Scientist: This site poses a mixed problem: a greasy strand edge with open backbone, a helix beside it with an aromatic ring, and charges of both signs around the rim. The target is a KANL3/Tex30 alpha/beta hydrolase-like domain-containing protein from Mycobacteriaceae. What must a small binder do there?

Colleague: Pair with the strand, cover the grease and match each charge with its opposite. Everything I say about structure or binding is a computed prediction; nothing here has been measured.

Scientist: Here are the sequences, each chain numbered from its own first residue.

Target: MARELADGPLIAGGHSYGGRQTSMVVAAGDAALDVLTLFSYPVHPPGKPERMRTEHLPDIAAPTVFTHGSSDPFGTLDEVRAAAALIPAPTAVVEIIGARHDLGSKRLNVAALAVDAAVRLLPADRG

Starting binder, the first parent: MSAVVRRLTAVTRSGRRVTVLIITFPNVDDDDEPDAAAVRRRLAELLPENRRLLEAGRTGGPAFDEPIDFPAN

The predicted pose of the binder on its target:
């Protein structure tokens, strides 16, 4: 069943802790993926902006999308942009104005916006 | 410590299927840093496994027009 498939592009990551752990796996070279997608990347603990969680980001070779709420206490949009700038591959920051850590929105499909951004970072769509 | 793994299929402009995995730990505060090495070891196994599952007669991906709920932490 799973063995009859050809490999295709993989966009992978997670929300908060799950995204950060996935980003560390990618930075260590322990798994390959085509685009890393990070929802509410926890740049620092709330109220502790000096405790940055960005040391591994320069080792990420995969294009990366950050999807982040403008009211997220785990990092401001400026802090997220600075984190994204550490990654030596293409990046995008999808800003969800008014959203907090849970990326709640009554009018936006946040996951769809993030996936659209990630698809745009995939290499040319040829075999 | 339990993970929720959402597996979705997106389609590119050229019609290629793309696997999307979104991993969430709804009961973990990132400030607590549980046994992260074990989590990363499991993720390293899981990610390649999901790369191989395309084309197996699967229906189109989940509807992306439905919101995904994320935890507050």
């Amino acid at each position: 069943m799973a063995r009859e498939l050809a490999d295709g592009p993989l966009i992978a990551g997670g929300h908060s802790y799950g995204g950060r752990q996935t980003s560390m796996v990618v930075a260590a070279g322990d798994a390959a993926l085509d685009v890393l997608t990070l929802f509410s990347y926890p740049v620092h603990p709330p109220g502790k902006p000096e405790r940055m969680r960005t040391e591994h980001l320069p080792d990420i070779a995969a294009p990366t999308v950050f999807t982040h709420g403008s009211s997220d206490p785990f990092g401001t949009l400026d802090e997220v942009r600075a984190a994204a700038a550490l990654i030596p591959a293409p990046t995008a920051v999808v800003e969800i104005i008014g959203a907090r850590h849970d990326l709640g929105s009554k009018r936006l499909n946040v996951a769809a916006l993030a996936v659209d951004a990630a698809v745009r970072l995939l290499p040319a769509d040829r075999g | 410590m339990s993970a929720v793994v959402r597996r979705l299929t997106a389609v590119t402009r050229s019609g290629r299927r793309v696997t999307v995995l979104i991993i969430t730990f709804p009961n973990v505060d990132d400030d607590d840093e549980p046994d992260a090495a074990a989590v990363r070891r499991r993720l390293a196994e899981l990610l390649p496994e999901n790369r191989r599952l395309l084309e197996a007669g699967r229906t189109g991906g989940p509807a992306f027009d439905e919101p995904i709920d994320f935890p507050a932490n």

Scientist: Take R13E+L47Q+L54V+E66Y. In the parent, binder Leu47 packs against target Leu10 and Ala31, and Leu54 against target Gly8. Arg13 and Glu66 only graze target Asp125 and Asn109. Claim: the mutant and the parent bind the target about equally. True or false?

Colleague: False; the mutant is predicted to bind much worse. The model finds no reliable placement for it, so there are no new contacts to read. One likely strain is R13E, which puts an acid near target Asp125, but the four changes can't be separated.

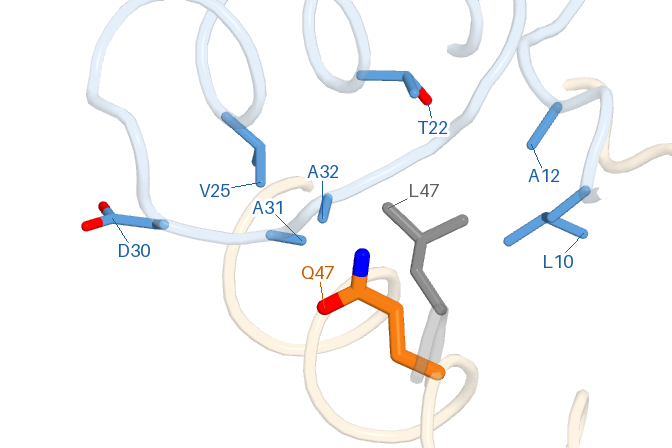
L47Q laid onto the parent's pose, with the old side chain in gray, the new one in orange and target residues Leu10, Ala12, Thr22, Val25, Asp30, Ala31 and Ala32 in blue. Dashes in these pictures mark polar contacts in a single prediction; the description keeps to bonds found in a majority of the models.

Scientist: Next, G15S+L21N+D31V+L47F. Binder Leu21 packs on target Leu10 and Ala12, and its backbone pairs with Ile11 and Gly13. Asp31 packs on target Pro45 and forms a salt bridge with Arg53. Leu47 is as before, and Gly15 has no steady contact. Does this mutant lose affinity for the target?

Colleague: Yes, a loss of affinity is predicted. The binder shifts: Asn21 now pairs with target Pro9 and Ile11, and its side chain hydrogen-bonds to the backbone of Asp7 and Pro9. Phe47 keeps only Leu10, while Val31 and Ser15 touch nothing steadily. Losing the charge pair with Arg53 probably hurts, though the changes came together.

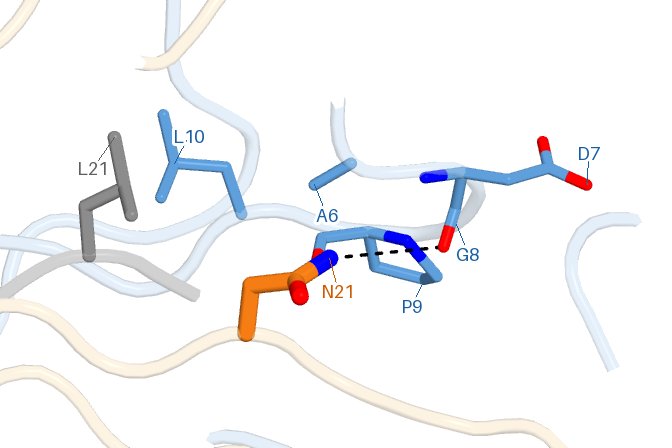
L21N in the mutant's pose with the old binder laid over it, alongside target residues Ala6, Asp7, Gly8, Pro9 and Leu10.

Scientist: Back to the parent, then, for D30N+R40V+R52A+A56R. Binder Asp30 packs on target Tyr17 and Pro42 and makes salt bridges with Arg20 and Arg53. Arg40 hydrogen-bonds to target Gln21 and lies along Met24 and Val25. Arg52 and Ala56 touch nothing steadily. Does the set strengthen binding?

Colleague: No, binding is predicted to get much weaker. Asn30 is well occupied: it hydrogen-bonds to target Ser16, the backbone of Tyr17 and, through its own backbone, Arg53, and it also packs on Phe74. But it is neutral, so both salt bridges go, which is the likeliest cost. Val40 keeps only Val25, so it may share the blame.

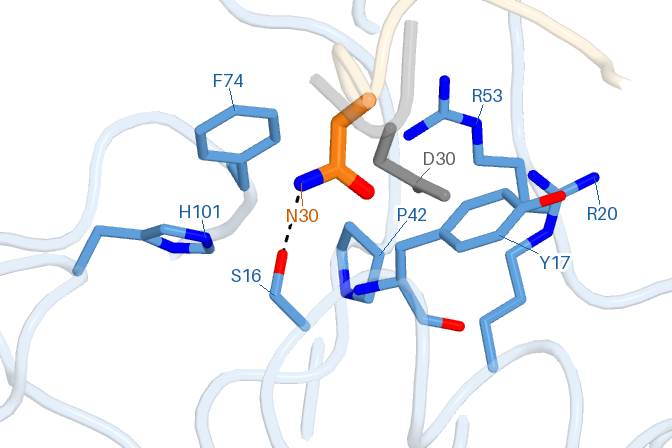
D30N with target residues Ser16, Tyr17, Arg20, Pro42, Arg53, Phe74 and His101.

Scientist: Same parent, now S14D+L21Y+A44I+A56G. Binder Ser14 hydrogen-bonds to target Asp125, Leu21 sits on Leu10 and Ala12, Ala44 packs on target Asp30, and Ala56 is idle. Does this weaken the interaction?

Colleague: Yes, by a wide margin in the prediction. Asp14 loses its contact, plausibly because two acids repel. Tyr21 keeps all of Leu21's contacts, and Ile44 only grazes target Asp30. Elsewhere, binder Glu33 drops its salt bridge with target Arg20. Which change matters most is open.

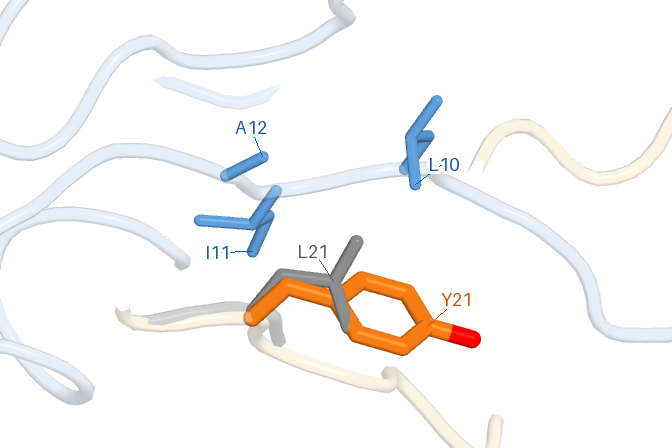
L21Y, as part of the four-change mutant, with target residues Leu10, Ile11 and Ala12.

Scientist: So test L21Y alone, with Leu21 on target Leu10 and Ala12 as before. Does it improve binding to the target?

Colleague: No, it is predicted to make binding worse, so this change carries a cost of its own. Tyr21 again keeps the same packing and backbone pairing, so its own contacts don't explain the drop. Perhaps the bigger, more polar side chain simply suits this greasy spot less well.

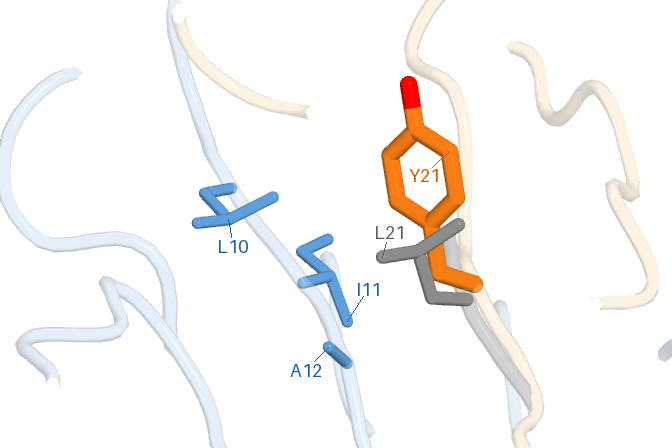
L21Y as a single change, with target residues Leu10, Ile11 and Ala12.

Scientist: L53F: binder Leu53 is on the helix but has no steady target contact. Claim: mutant and parent bind about equally. True or false?

Colleague: True, about equally, by prediction. Phe53 has no steady contact either. A side chain that doesn't meet the target can probably change size at little cost.

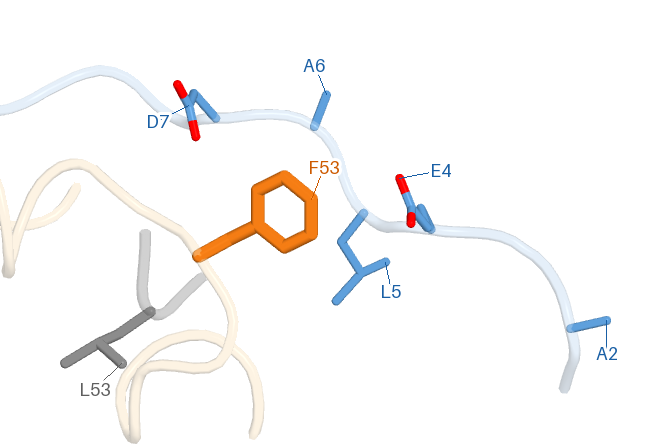
L53F with the nearest target residues drawn, Ala2, Glu4, Leu5, Ala6 and Asp7.

Scientist: I23L, still on the starting parent. Binder Ile23 pairs with target Gly13 and His15 through its backbone. Does the mutant lose affinity?

Colleague: No, affinity is predicted to hold. Leu23 makes the same backbone pairing, and the two side chains are alike in size and greasiness, so little should change.

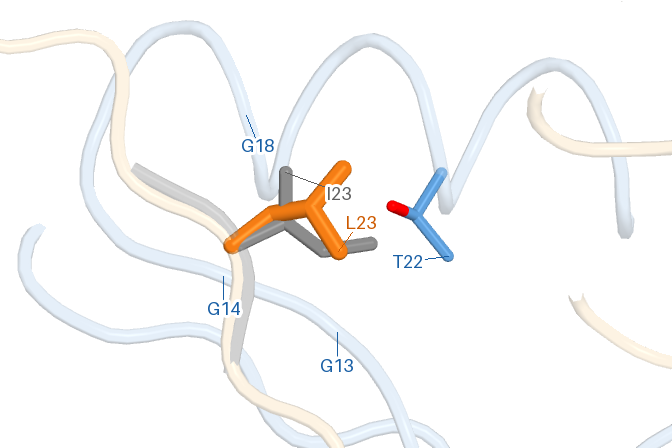
I23L with target residues Gly13, Gly14, Gly18 and Thr22.

Scientist: F25P+P34D. Binder Phe25 packs on target Tyr17 and Gly18, and Pro34 also packs on Tyr17. Do these changes strengthen binding?

Colleague: No, the prediction is far weaker binding, with no trustworthy pose. Proline can't replace the aromatic ring of Phe25 against Tyr17, which is a fair suspicion, but P34D alters the same neighborhood.

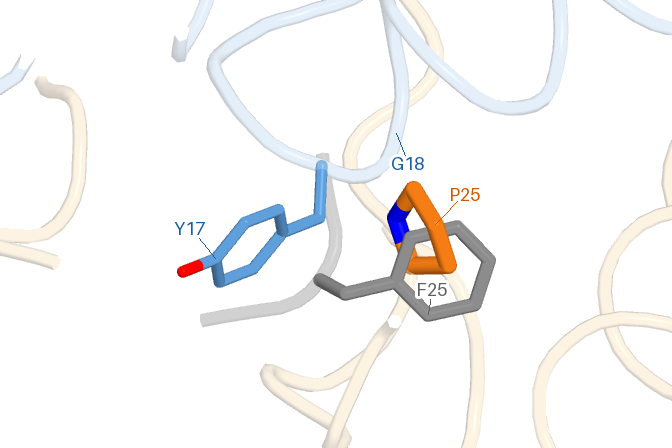
F25P with target residues Tyr17 and Gly18.

Scientist: V39F+D65G. Binder Val39 packs on target Tyr17 and Gln21; Asp65 has no steady contact. Does the pair weaken the interaction?

Colleague: Yes, it is predicted to weaken it. Phe39 only grazes Tyr17 and loses Gln21, perhaps because the ring is too large for the space. Gly65 gains a backbone hydrogen bond to target Asn109, while neighboring Phe64 loses its packing on Ala112. The two changes aren't separated.

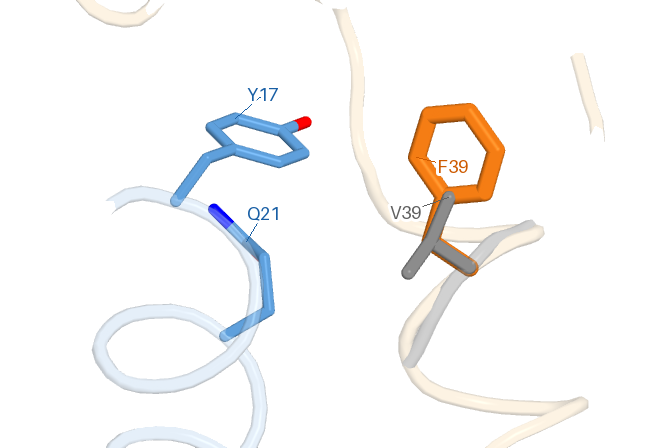
V39F with target residues Tyr17 and Gln21.

Scientist: A36G, alone. Binder Ala36 sits in the loop before the helix, lightly touching target Tyr17 and Gln21. Does it improve binding?

Colleague: Yes, in the prediction, so A36G goes into the parent. Gly36 touches no more than Ala36 did. The gains are at binder Asp30, which now hydrogen-bonds to target Ser16 and His101 and packs on Phe74. The smaller residue may give the loop freedom to settle. Thr12 and Ser14 let go of target Asp125, so those contacts don't seem decisive.

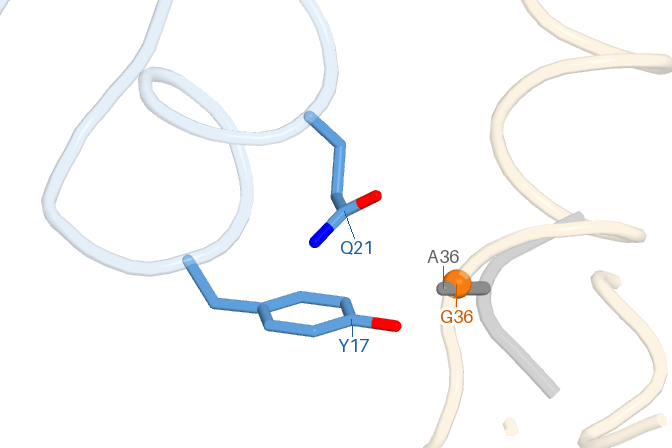
A36G with target residues Tyr17 and Gln21.

Scientist: On that new parent, T19Y+V20W+A44N+E55F. Binder Thr19 packs on target Leu10 and pairs with Pro9 and Ile11, Val20 packs on Ile11, Ala44 grazes Val25 and Asp30, and Glu55 is idle. Claim: the mutant binds as well as the parent. True or false?

Colleague: False; it is predicted to bind far worse, again without a dependable pose. Two bulky aromatics side by side in the pairing strand are probably hard to fit, though no change was tried alone.

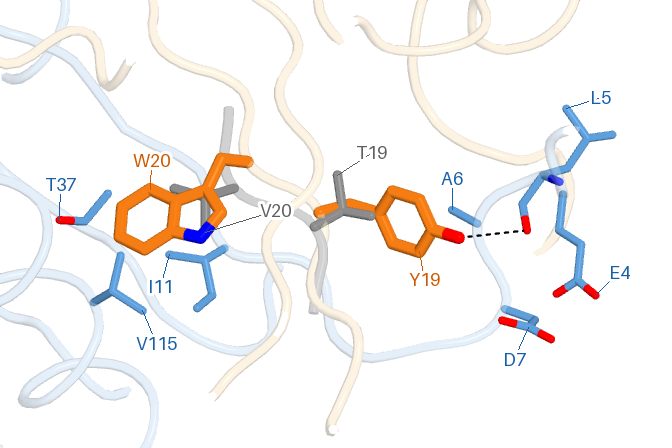
T19Y and V20W with target residues Glu4, Leu5, Ala6, Asp7, Ile11, Thr37 and Val115.

Scientist: T24S+F25Q. Binder Thr24 packs on target His15, and Phe25 on Tyr17 and Gly18. Does this mutant lose affinity?

Colleague: Yes, a large loss is predicted, and the pose can't be trusted. Glutamine is polar and has no ring to set against Tyr17. That fits the F25P result, although Phe25 had a companion change both times.

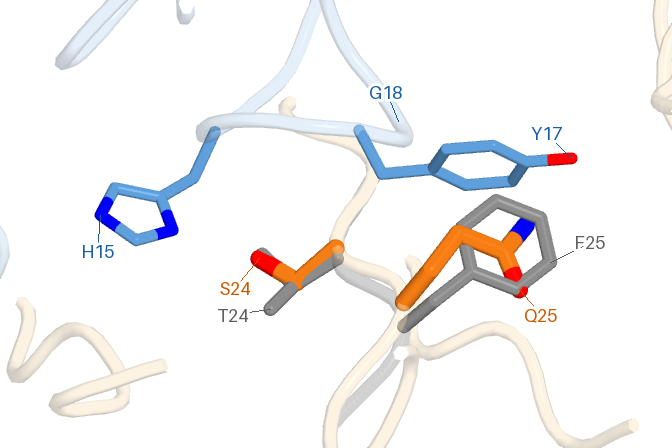
T24S and F25Q with target residues His15, Tyr17 and Gly18.

Scientist: R16Y+I22V, with the parent still the A36G binder. Binder Arg16 brushes target Asp125, and Ile22 packs on Phe39. Does the pair strengthen binding?

Colleague: No, predicted binding stays about the same, and the parent stands. Tyr16 moves onto target Arg3. Val22 holds Phe39 and adds Gly14, as a slightly smaller greasy side chain plausibly could. Thr19 loses its link to Pro9 and its packing on Leu10, with no visible net cost.

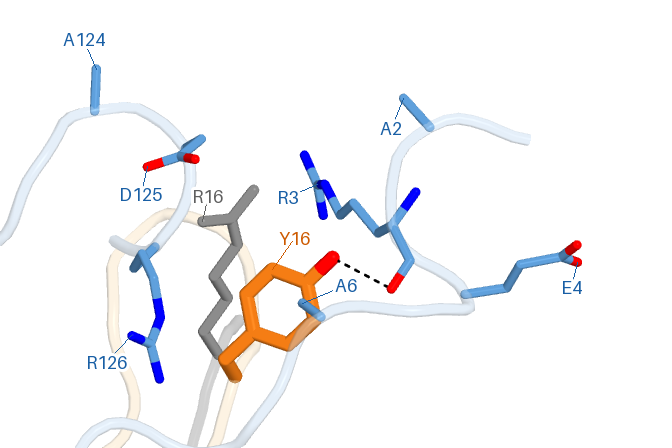
R16Y with target residues Ala2, Arg3, Glu4, Ala6, Ala124, Asp125 and Arg126.

Scientist: V18A+L54I. Binder Val18 packs on target Pro9 and Ile11. Leu54, near the helix end, grazes Glu4, Leu5 and Gly8. Does this weaken the interaction?

Colleague: No, the interaction is predicted to tighten, and both changes join the parent. Ala18 keeps only Pro9, whereas Ile54 now packs properly on Gly8 and Leu10. That added greasy contact is the likelier source of the gain, but the pair was never split. Ser14 also regains target Asp125.

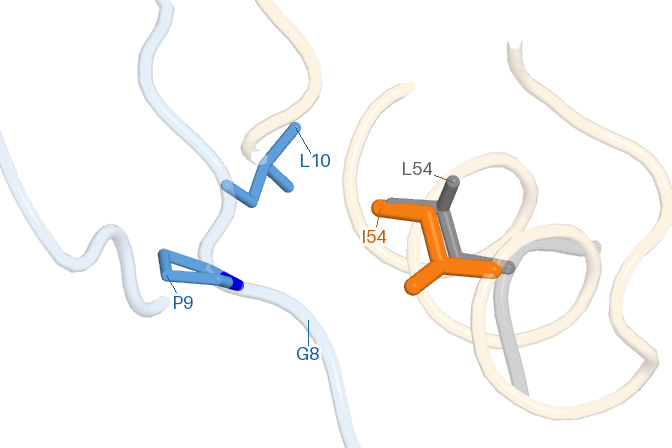
L54I with target residues Gly8, Pro9 and Leu10.

Scientist: On top of that, M1P+E33D+P48R+E55R. Binder Glu33 makes a salt bridge with target Arg20 and packs on Tyr17 and Arg53. Met1 grazes Tyr17, Glu55 grazes Glu4, and Pro48 touches nothing. Does the set improve binding?

Colleague: Yes, by prediction, and all four changes are carried forward. Asp33 bridges both Arg20 and Arg53, and the Arg48 side chain hydrogen-bonds to the backbone of target Asp30. Arg55 grazes target Asp7; Pro1 touches nothing steadily. Pairing one acid with two arginines is a reasonable explanation, but credit belongs to the set.

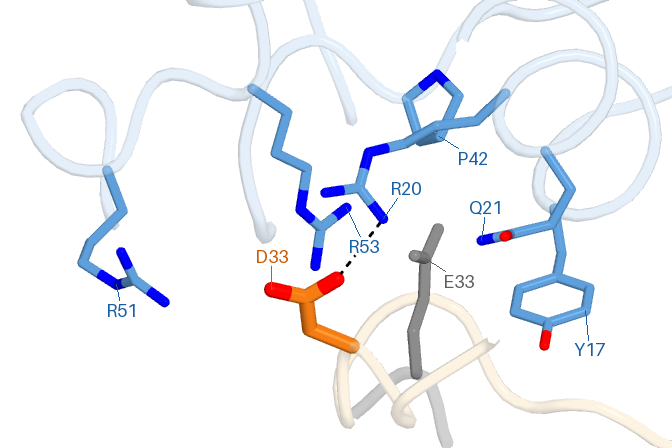
E33D with target residues Tyr17, Arg20, Gln21, Pro42, Arg51 and Arg53.

Scientist: Now A18V+G36S+R48A+I54L. In this parent, binder Ala18 packs on target Pro9, Gly36 grazes Tyr17 and Gln21, Arg48 holds the backbone of target Asp30, and Ile54 packs on Asp7, Gly8 and Leu10. Claim: mutant and parent bind equally. True or false?

Colleague: False; the mutant is predicted to bind worse. Val18 regains Ile11, and Ser36 hydrogen-bonds to Tyr17 and packs on Gln21, yet those extras don't rescue it. Ala48 is too short and nonpolar to replace Arg48's hydrogen bond, and Leu54 keeps only Leu10. Any of these could contribute.

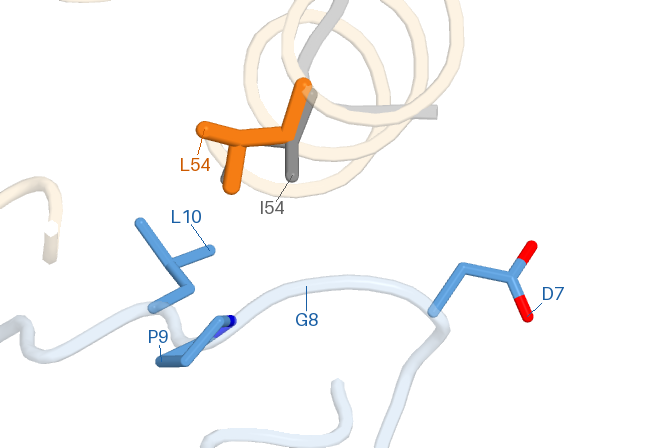
I54L with target residues Asp7, Gly8, Pro9 and Leu10.

Scientist: And I22G+F25L on the same parent? Binder Ile22 packs on target Phe39, and Phe25 on Tyr17 and Gly18. Does this mutant lose affinity?

Colleague: Yes, a loss is predicted. Gly22 has no side chain to cover Phe39, which probably costs something. Leu25 still packs on Tyr17 and Gly18 and adds Gln21, so its contacts look sound, but the pair can't be divided.

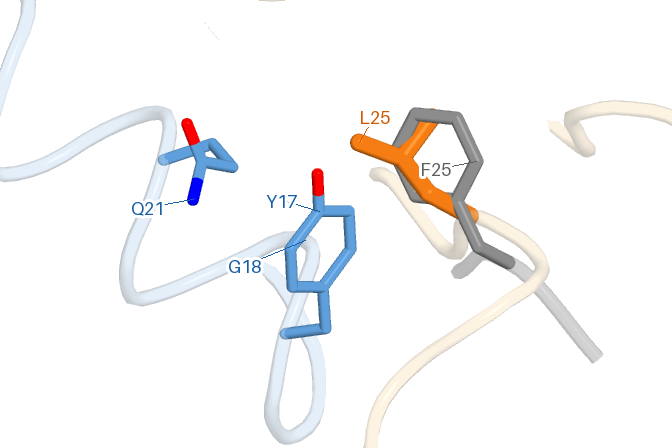
F25L with target residues Tyr17, Gly18 and Gln21.

Scientist: Which binder stands at the end?

Colleague: The parent that includes M1P+E33D+P48R+E55R, built on A36G and V18A+L54I. It is predicted to bind far better than the starting binder.

Final binder: PSAVVRRLTAVTRSGRRATVLIITFPNVDDDDDPDGAAVRRRLAELLRENRRLIRAGRTGGPAFDEPIDFPAN

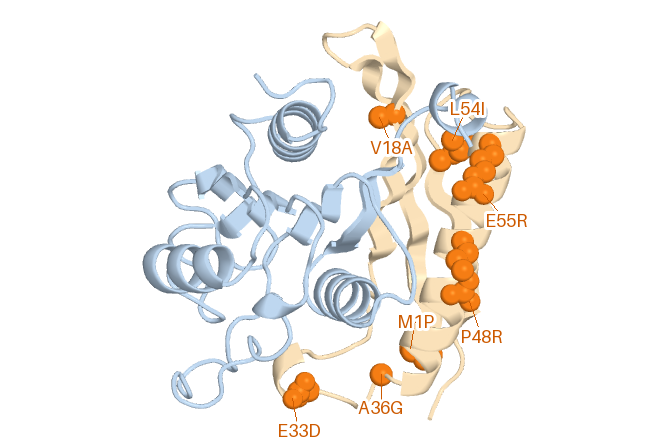
The whole final complex, target in pale blue and binder in pale orange, with the side chains that differ from the start as orange spheres.

Scientist: So what does this target want from a binder?

Colleague: First, a strand, binder residues 19 to 23, pairing with target residues 9 to 15. The predictions favor leucine at 21: tyrosine alone is worse, and asparagine came in a losing set. Position 22 wants a greasy side chain, isoleucine or valine, over Phe39. Position 23 accepts isoleucine or leucine.

Scientist: And the loop and helix?

Colleague: Keep phenylalanine at 25, against Tyr17; every replacement did worse, always in company. Keep acids at 30 and 33 facing Arg20 and Arg53, with aspartate apparently good at both. Glycine at 36 has the clearest support, since it helped alone. On the helix, the predictions favor valine at 39, arginine at 40 for Gln21, leucine at 47, arginine at 48 and isoleucine at 54, though all of that evidence comes from combined changes.

Scientist: What should be avoided?

Colleague: Bulky aromatics in the pairing strand, loss of the acids facing the arginines and, more tentatively, new acids near target Asp125. Position 53, away from the target, looks free to vary.